Engineer: What surface does this nanobody cover on its target, a putative chaperone protein from Escherichia coli?

The target sequence is: MGQGDAMYELGKYYLTNNDDPENNAEAIQWLTGAAQRGRIEAIFLLAEMYLYGTKDIAKDENHALHWYEKATRLGSTEAQHQTAAMYAQGTGTKIDNKQAWMWLTIAGNNNPWIEKDALRCLMSEQDIQDAEQTAANCKRLLRI

The starting binder is: EVQLVESGGGLVQAGGSLRLSCVASGIRKGYFRMAWYRQPPGNERDWVATIFGDNTEYADSVKGRFTVSRDNAKNTLYLQMNSLEPEDTATYYCWDRLYEIWGQGTLVTVSS

Predicted structure:
């Protein structure tokens, strides 16, 4: 807990006190350590770097999704919406409308990238039922 | 020390345009994700637009009407809002991921 906070602060320090703002190698090491320890803010910084790419990190949408999924399981509503959108749009993954529906259900219906009603048009009634059941189980097990 | 200050809000008729500004004071390297959010009266804060480097994203409700841009020399984030509708009435906030800060907001009122 304290290690993740200290690692995050070091990562931020290197991001904000770097002579070359596009050279993030030192920051990435510290942010990765913080993210591995569950520091949500570090997860988002890393995920965004993978999603869009930087000089130090080649764009890798699949790697970004793995980080967003970690924040999602830690209860971040923002990450749950991002993960739902990525599954619905096939960003970093094959399109998976059941996963998208599940995370939209957990996070709430107010996703700015996808609408649940539009997603319904792409899903069978059984797919929706399965996703709803999985969402209920997931909320219970994660106690978020 | 680090602050975001929005400006440019006001009263405008439907179909009109406004340009919002968000000036970042004390920010030395404004490179990571910055975003515009809005809070309609009596509602929750909703995402509007994001900029990260040269990448931009928009909520469906504003796509094609709003444009986000950044002037790094001025440490300023802009939101150009065209074809305004009464539903766009809200307090608009800018947000910075790296510093984890919000601005104070600027009110936009769109009348019929």
């Amino acid at each position: 807990m304290g290690q993740g906070d200290a690692m995050y602060e070091l990562g931020k320090y290197y991001l904000t006190n770097n002579d070359d703002p596009e050279n993030n190698a030192e920051a990435i090491q510290w942010l990765t350590g913080a993210a591995q320890r569950g520091r949500i803010e570090a997860i988002f910084l890393l995920a965004e770097m993978y999603l869009y790419g930087t000089k130090d990190i080649a764009k890798d949408e699949n790697h970004a999704l793995h980080w967003y999924e970690k924040a999602t399981r830690l209860g971040s509503t923002e990450a749950q919406h991002q993960t739902a959108a990525m599954y619905a749009q096939g960003t970093g993954t094959k399109i998976d409308n059941k996963q998208a529906w599940m995370w939209l259900t957990i996070a709430g219906n107010n996703n700015p990238w996808i609408e649940k009603d539009a997603l319904r048009c792409l899903m069978s009634e059984q797919d929706i039922q399965d996703a709803e059941q999985t969402a209920a189980n997931c909320k219970r097990l994660l106690r978020i | 020390e680090v602050q975001l200050v929005e400006s440019g809000g006001g009263l405008v008729q439907a179909g009109g345009s406004l340009r919002l500004s968000c000036v970042a004071s004390g920010i030395r390297k404004g490179y990571f994700r910055m975003a515009w959010y809005r809070q309609p009266p009596g509602n929750e804060r909703d995402w509007v637009a994001t900029i990260f480097g040269d990448n931009t994203e928009y909520a469906d409700s504003v796509k094609g009407r709003f444009t986000v841009s950044r002037d790094n020399a001025k440490n300023t984030l802009y939101l150009q809002m065209n074809s305004l509708e009464p539903e766009d009435t809200a307090t608009y906030y800018c947000w910075d991921r790296l510093y984890e800060i919000w601005g104070q907001g600027t009110l936009v009122t769109v009348s019929s």

Analyst: A mostly helical face, where the target's hydrophobic Leu15, Phe44, Leu45 and Met49 lie among charged Lys12, Glu41, Glu48 and Glu78, along with Tyr52 and a loop bearing Trp113. Numbering is sequential along each chain. All structures and binding outcomes here are computed, not measured.

Engineer: The first round is R33D, in CDR1. Is that a stronger binder or a weaker one?

Analyst: A far weaker one, by prediction. The binder's Arg33 forms a salt bridge with target Glu48, and with aspartate no reliable binding mode emerges. Facing one acid with another probably turns attraction into repulsion. Arg33 stays.

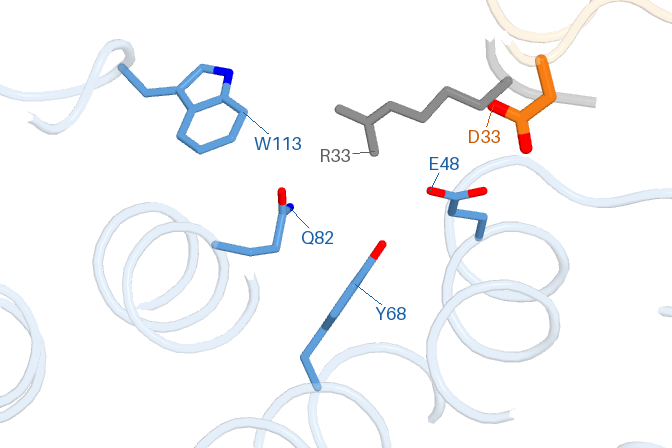
R33D laid onto the earlier pose, with the old side chain gray, the new one orange and target Glu48, Tyr68, Gln82 and Trp113 blue. These views use one predicted model apiece and draw its polar contacts as dashes; only those that persist from model to model count as bonds in the text.

Engineer: How does Y99D, in CDR3, affect recognition of the target?

Analyst: Predicted recognition is essentially the same. Packing against target Thr16 gives way to a salt bridge with target Lys12, and binder Tyr31 gains a hydrogen bond to target Asn24. The trade looks even, and the change is not kept.

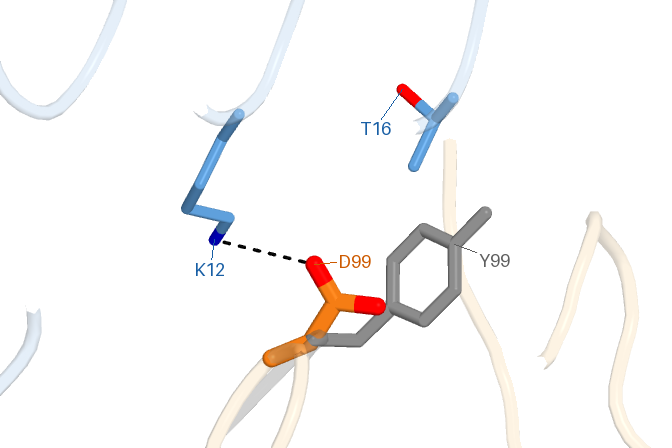
Y99D beside target Lys12 and Thr16.

Engineer: Might F32L, in CDR1, bind more poorly?

Analyst: Yes, poorer binding is expected. Phe32 rests on target Leu15 and Met49, whereas leucine only grazes Met49. Binder Leu98 also loses target Leu45, though new contacts appear elsewhere. The larger ring seems to fill this hydrophobic patch better, and it stays.

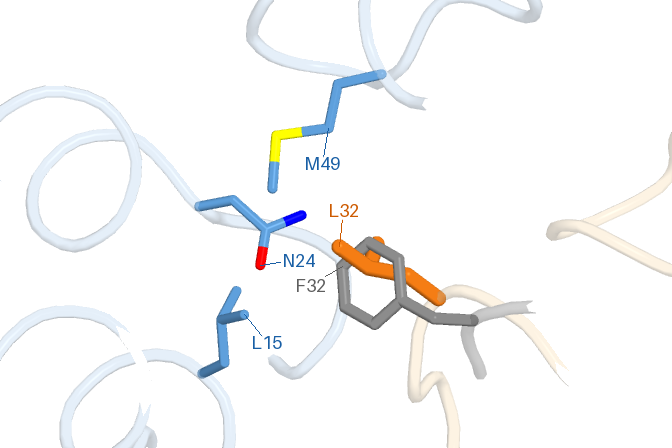
F32L with target Leu15, Asn24 and Met49.

Engineer: Is R97L, in CDR3, likely to make the binder stickier?

Analyst: No, it is predicted to be much less sticky. Arg97 lies along target Phe44 and Leu45 and pairs with target Glu48 and Glu78. The leucine variant cannot be placed with confidence, suggesting that a greasy side chain cannot replace those salt bridges.

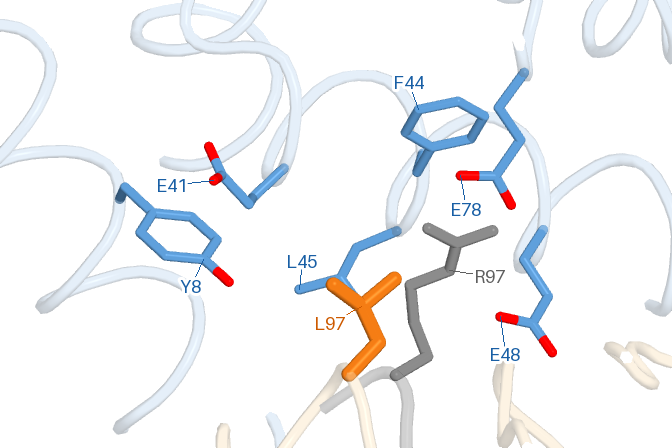
R97L among target Phe44, Leu45, Glu48 and Glu78.

Engineer: Still on the starting design, does F52Q in CDR2 strengthen or weaken binding?

Analyst: It strengthens predicted binding. Phe52 leans on target Glu48 and Tyr52, while glutamine hydrogen-bonds to the Glu48 backbone, which may suit this partly polar spot. Binder Lys29 and Tyr31 gain hydrogen bonds to target Pro21 and Asn24, respectively. Binder Asn55 and Glu57 loosen from target Tyr52, and Leu98 from target Leu45. This becomes the best design so far.

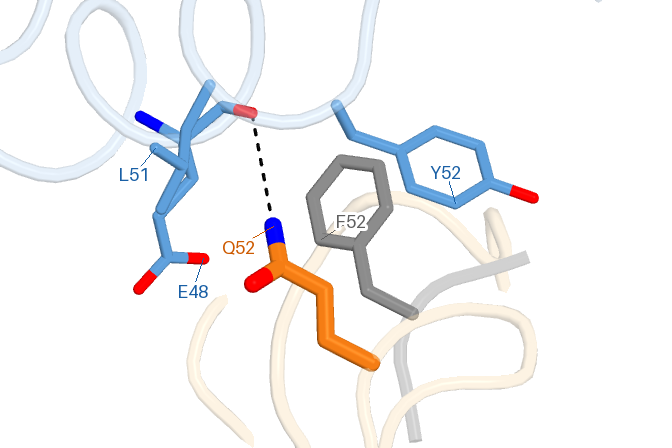
F52Q near target Glu48, Leu51 and Tyr52.

Engineer: With Gln52 in place, what does R33N do to recognition?

Analyst: Recognition is predicted to suffer badly. Here Arg33 holds target Glu48 by a salt bridge and a backbone hydrogen bond, and also bonds to target Gln82. Asparagine yields no dependable complex. Since a neutral replacement also fails, arginine's charge, reach or both probably matter.

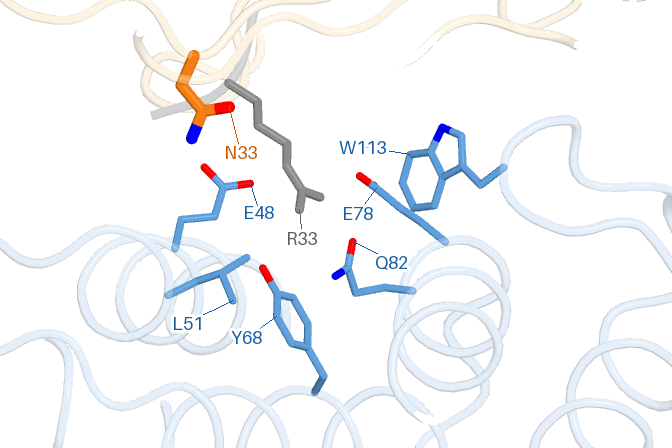
R33N laid onto the earlier pose, with target Glu48, Glu78 and Gln82.

Engineer: Should D54K in CDR2, together with L98Y in CDR3, bind more poorly?

Analyst: Yes, far poorer binding is expected. Asp54 only brushes target Tyr52, while Leu98 sits against target Leu15 and Thr16. The variant has no convincing placement. Tyrosine might crowd that patch, but neither change can be blamed alone, and both are dropped.

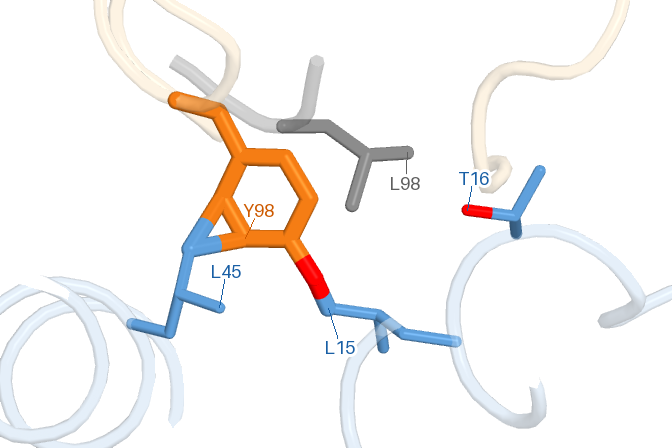
L98Y beside target Leu15, Thr16 and Leu45.

Engineer: Would Y31P in CDR1 plus E100S in CDR3 make it stickier?

Analyst: Yes, stickier in the prediction. Proline keeps Tyr31's packing against target Tyr52 and Thr54 but gives up target Met49 and Asn24. Serine loses Glu100's hydrogen bond to target Tyr8, yet removes a negative charge close to target Glu41. Elsewhere, binder Lys29 moves from target Pro21 to Leu15. Less repulsion or a stiffer loop could explain the gain, but the two changes cannot be separated. Both are carried forward.

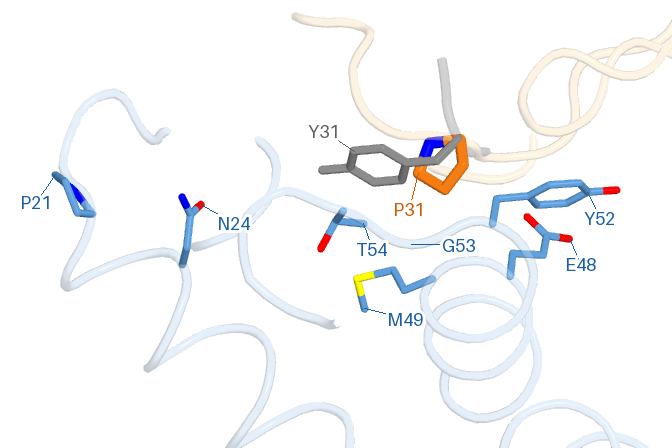
Y31P with target Asn24, Met49, Tyr52 and Thr54.

Engineer: Is Q52V stronger or weaker than the best design so far?

Analyst: Weaker, as modelled. Valine nestles against target Glu48 and Tyr52, but the hydrogen bond from the binder's Gln52 backbone to that tyrosine disappears. As with phenylalanine, nonpolar packing alone appears less suitable here. Glutamine stays.

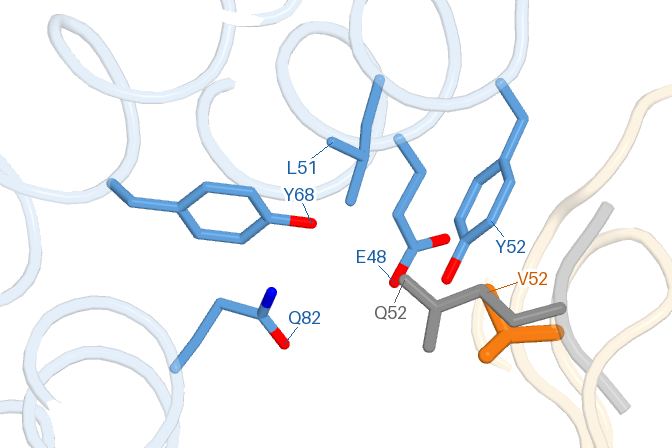
Q52V near target Glu48, Tyr52 and Gln82.

Engineer: How does recognition respond to N55F, in CDR2?

Analyst: Computed recognition hardly moves. Asn55 skims target Tyr52, while phenylalanine reaches target Trp113, and binder Gln52 adds a hydrogen bond to target Tyr52. The contacts do not explain why this brings no gain. Asn55 remains.

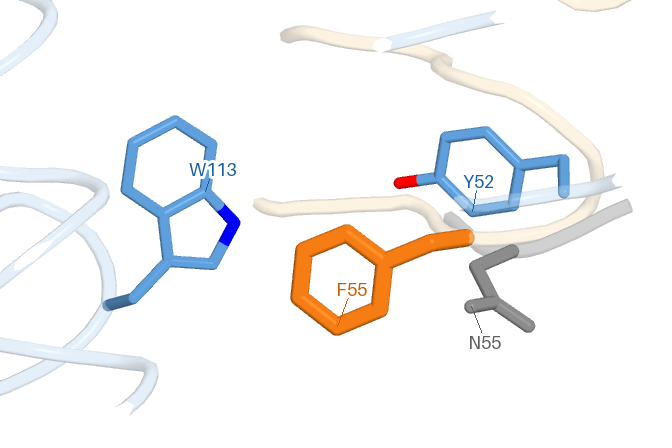
N55F with target Tyr52 and Trp113.

Engineer: Might Q52M combined with N55H bind less well?

Analyst: Yes, that is the prediction. Methionine contacts target Glu48 and Tyr52 without Gln52's backbone hydrogen bond, and histidine settles against the same tyrosine. Binder Lys29 loses its bond to the backbone of target Leu15. This fits a preference for glutamine, though histidine may contribute. Neither is kept.

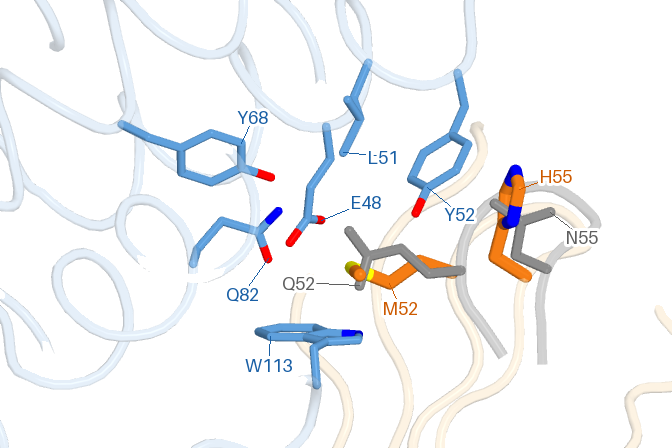
Q52M and N55H among target Glu48, Tyr52 and Trp113.

Engineer: Is Y99N likely to add stickiness?

Analyst: No, less stickiness is expected. Asparagine scarcely reaches target Thr16 or Lys12, and binder Lys29 lets go of target Leu15. Aspartate, on the starting design, offers a salt bridge in exchange for the ring's packing. Neutral asparagine presumably lacks that compensation, so Tyr99 stays.

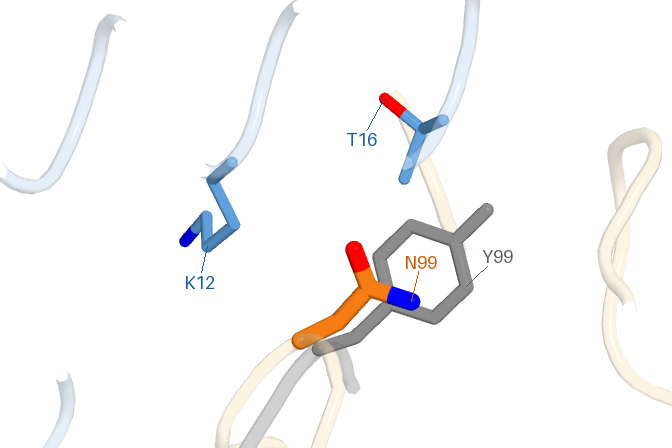
Y99N beside target Lys12 and Thr16.

Engineer: Which describes G53N, in CDR2: stronger or weaker?

Analyst: Much weaker, the prediction says. Gly53 makes only glancing contact with target Tyr52, yet the variant has no trustworthy bound arrangement. Contacts do not account for this. The loop may need glycine's small size or unusual backbone angles.

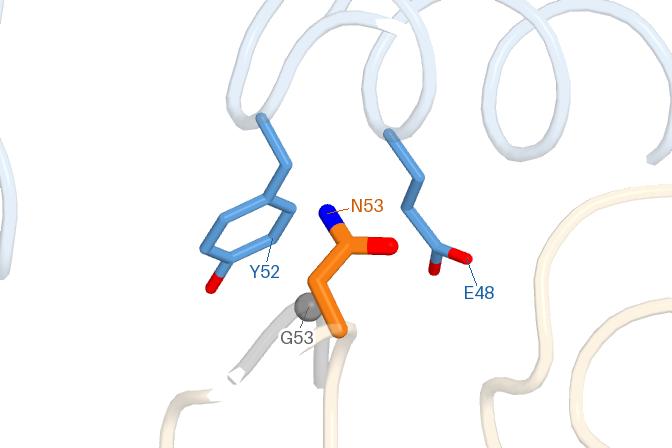
G53N laid onto the earlier pose, with target Glu48 and Tyr52.

Engineer: What is the effect of R97E on recognition?

Analyst: Modelled recognition falls sharply, with no credible complex. Glutamate would put a negative charge where Arg97 bridges target Glu48 and Glu78. Taken with R97L, this points to a need for positive charge there.

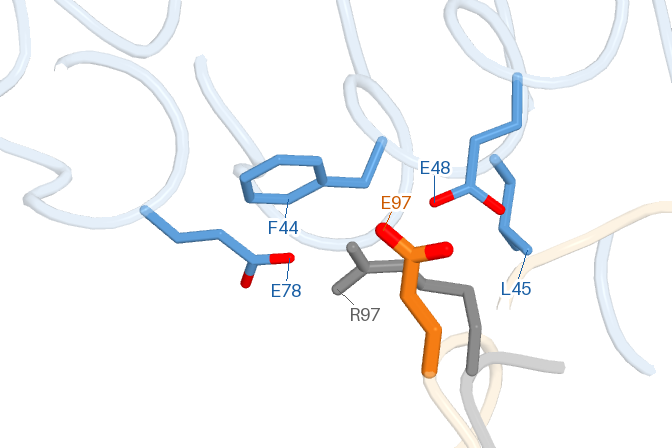
R97E laid onto the earlier pose, with target Phe44, Leu45, Glu48 and Glu78.

Engineer: Could E57G, in CDR2, bind more poorly?

Analyst: No, it is predicted to bind better. Glu57 lies against target Trp113, whereas glycine hardly meets that residue or neighbouring Pro112. Binder Gln52 now contacts Trp113 and gains hydrogen bonds to target Tyr52 and Gln82. Removing the side chain may give the glutamine room to settle. The change is kept.

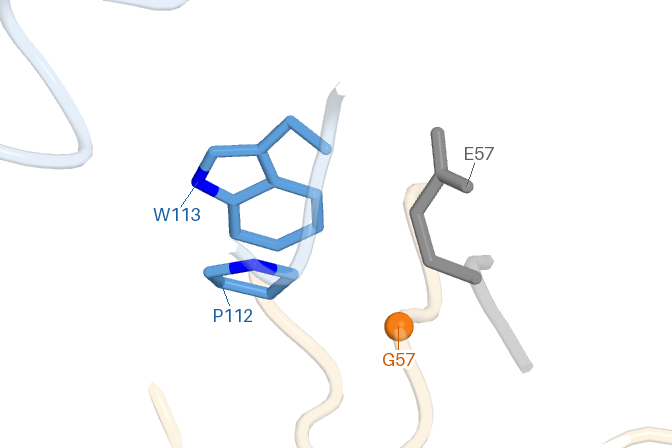
E57G beside target Pro112 and Trp113.

Engineer: Does N55M make that design stickier?

Analyst: No, predicted stickiness is about unchanged. Asparagine and methionine both rest on target Trp113, so the longer chain apparently adds little, and binder Lys29 loses a hydrogen bond to target Asn24. Asn55 stays.

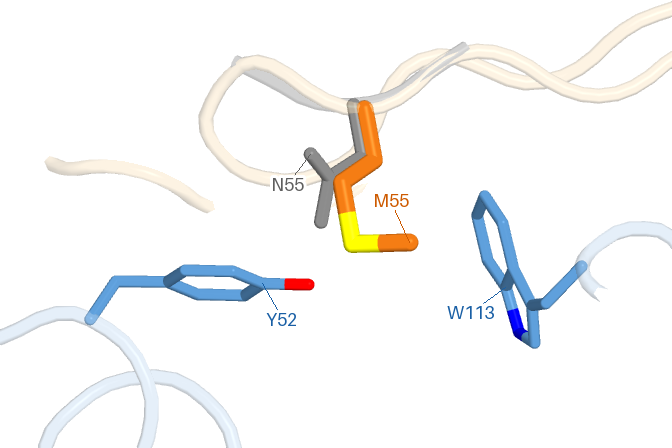
N55M with target Tyr52 and Trp113.

Engineer: Which design comes out best overall?

Analyst: The one carrying Y31P, F52Q, E57G and E100S. It is predicted to bind far better than the start, with a confidently modelled interface.

Its sequence is: EVQLVESGGGLVQAGGSLRLSCVASGIRKGPFRMAWYRQPPGNERDWVATIQGDNTGYADSVKGRFTVSRDNAKNTLYLQMNSLEPEDTATYYCWDRLYSIWGQGTLVTVSS

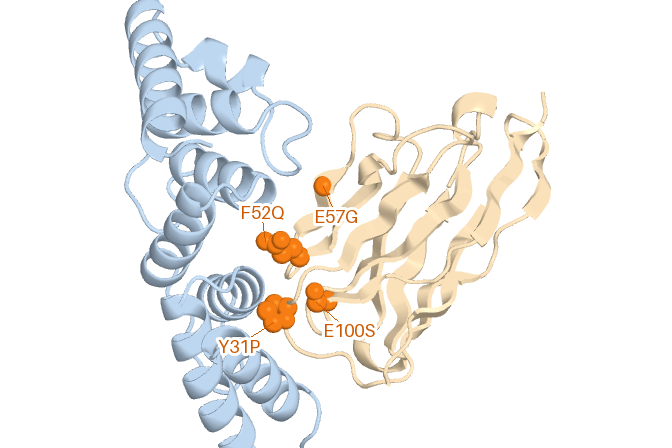
The whole final complex, with the target pale blue, the binder pale orange and side chains that differ from the start as orange spheres.

Engineer: So what does this target want from a binder?

Analyst: The predictions favor arginines at binder positions 33 and 97, facing target Glu48 and Glu78. They favor Phe32's large ring on target Leu15, Leu45 and Met49, with Leu98 and Tyr99 covering target Thr16, although aspartate at 99 can pair with target Lys12 instead. In CDR2 they favor a hydrogen-bonding glutamine at 52 and glycines at 53 and 57, while larger hydrophobic residues at 55 add nothing evident. Pro31 and Ser100 are favored as a pair.

They argue against neutral or acidic replacements for either arginine, leucine at 32, nonpolar side chains at 52, asparagine at 53 or 99, and the combination of Lys54 with Tyr98.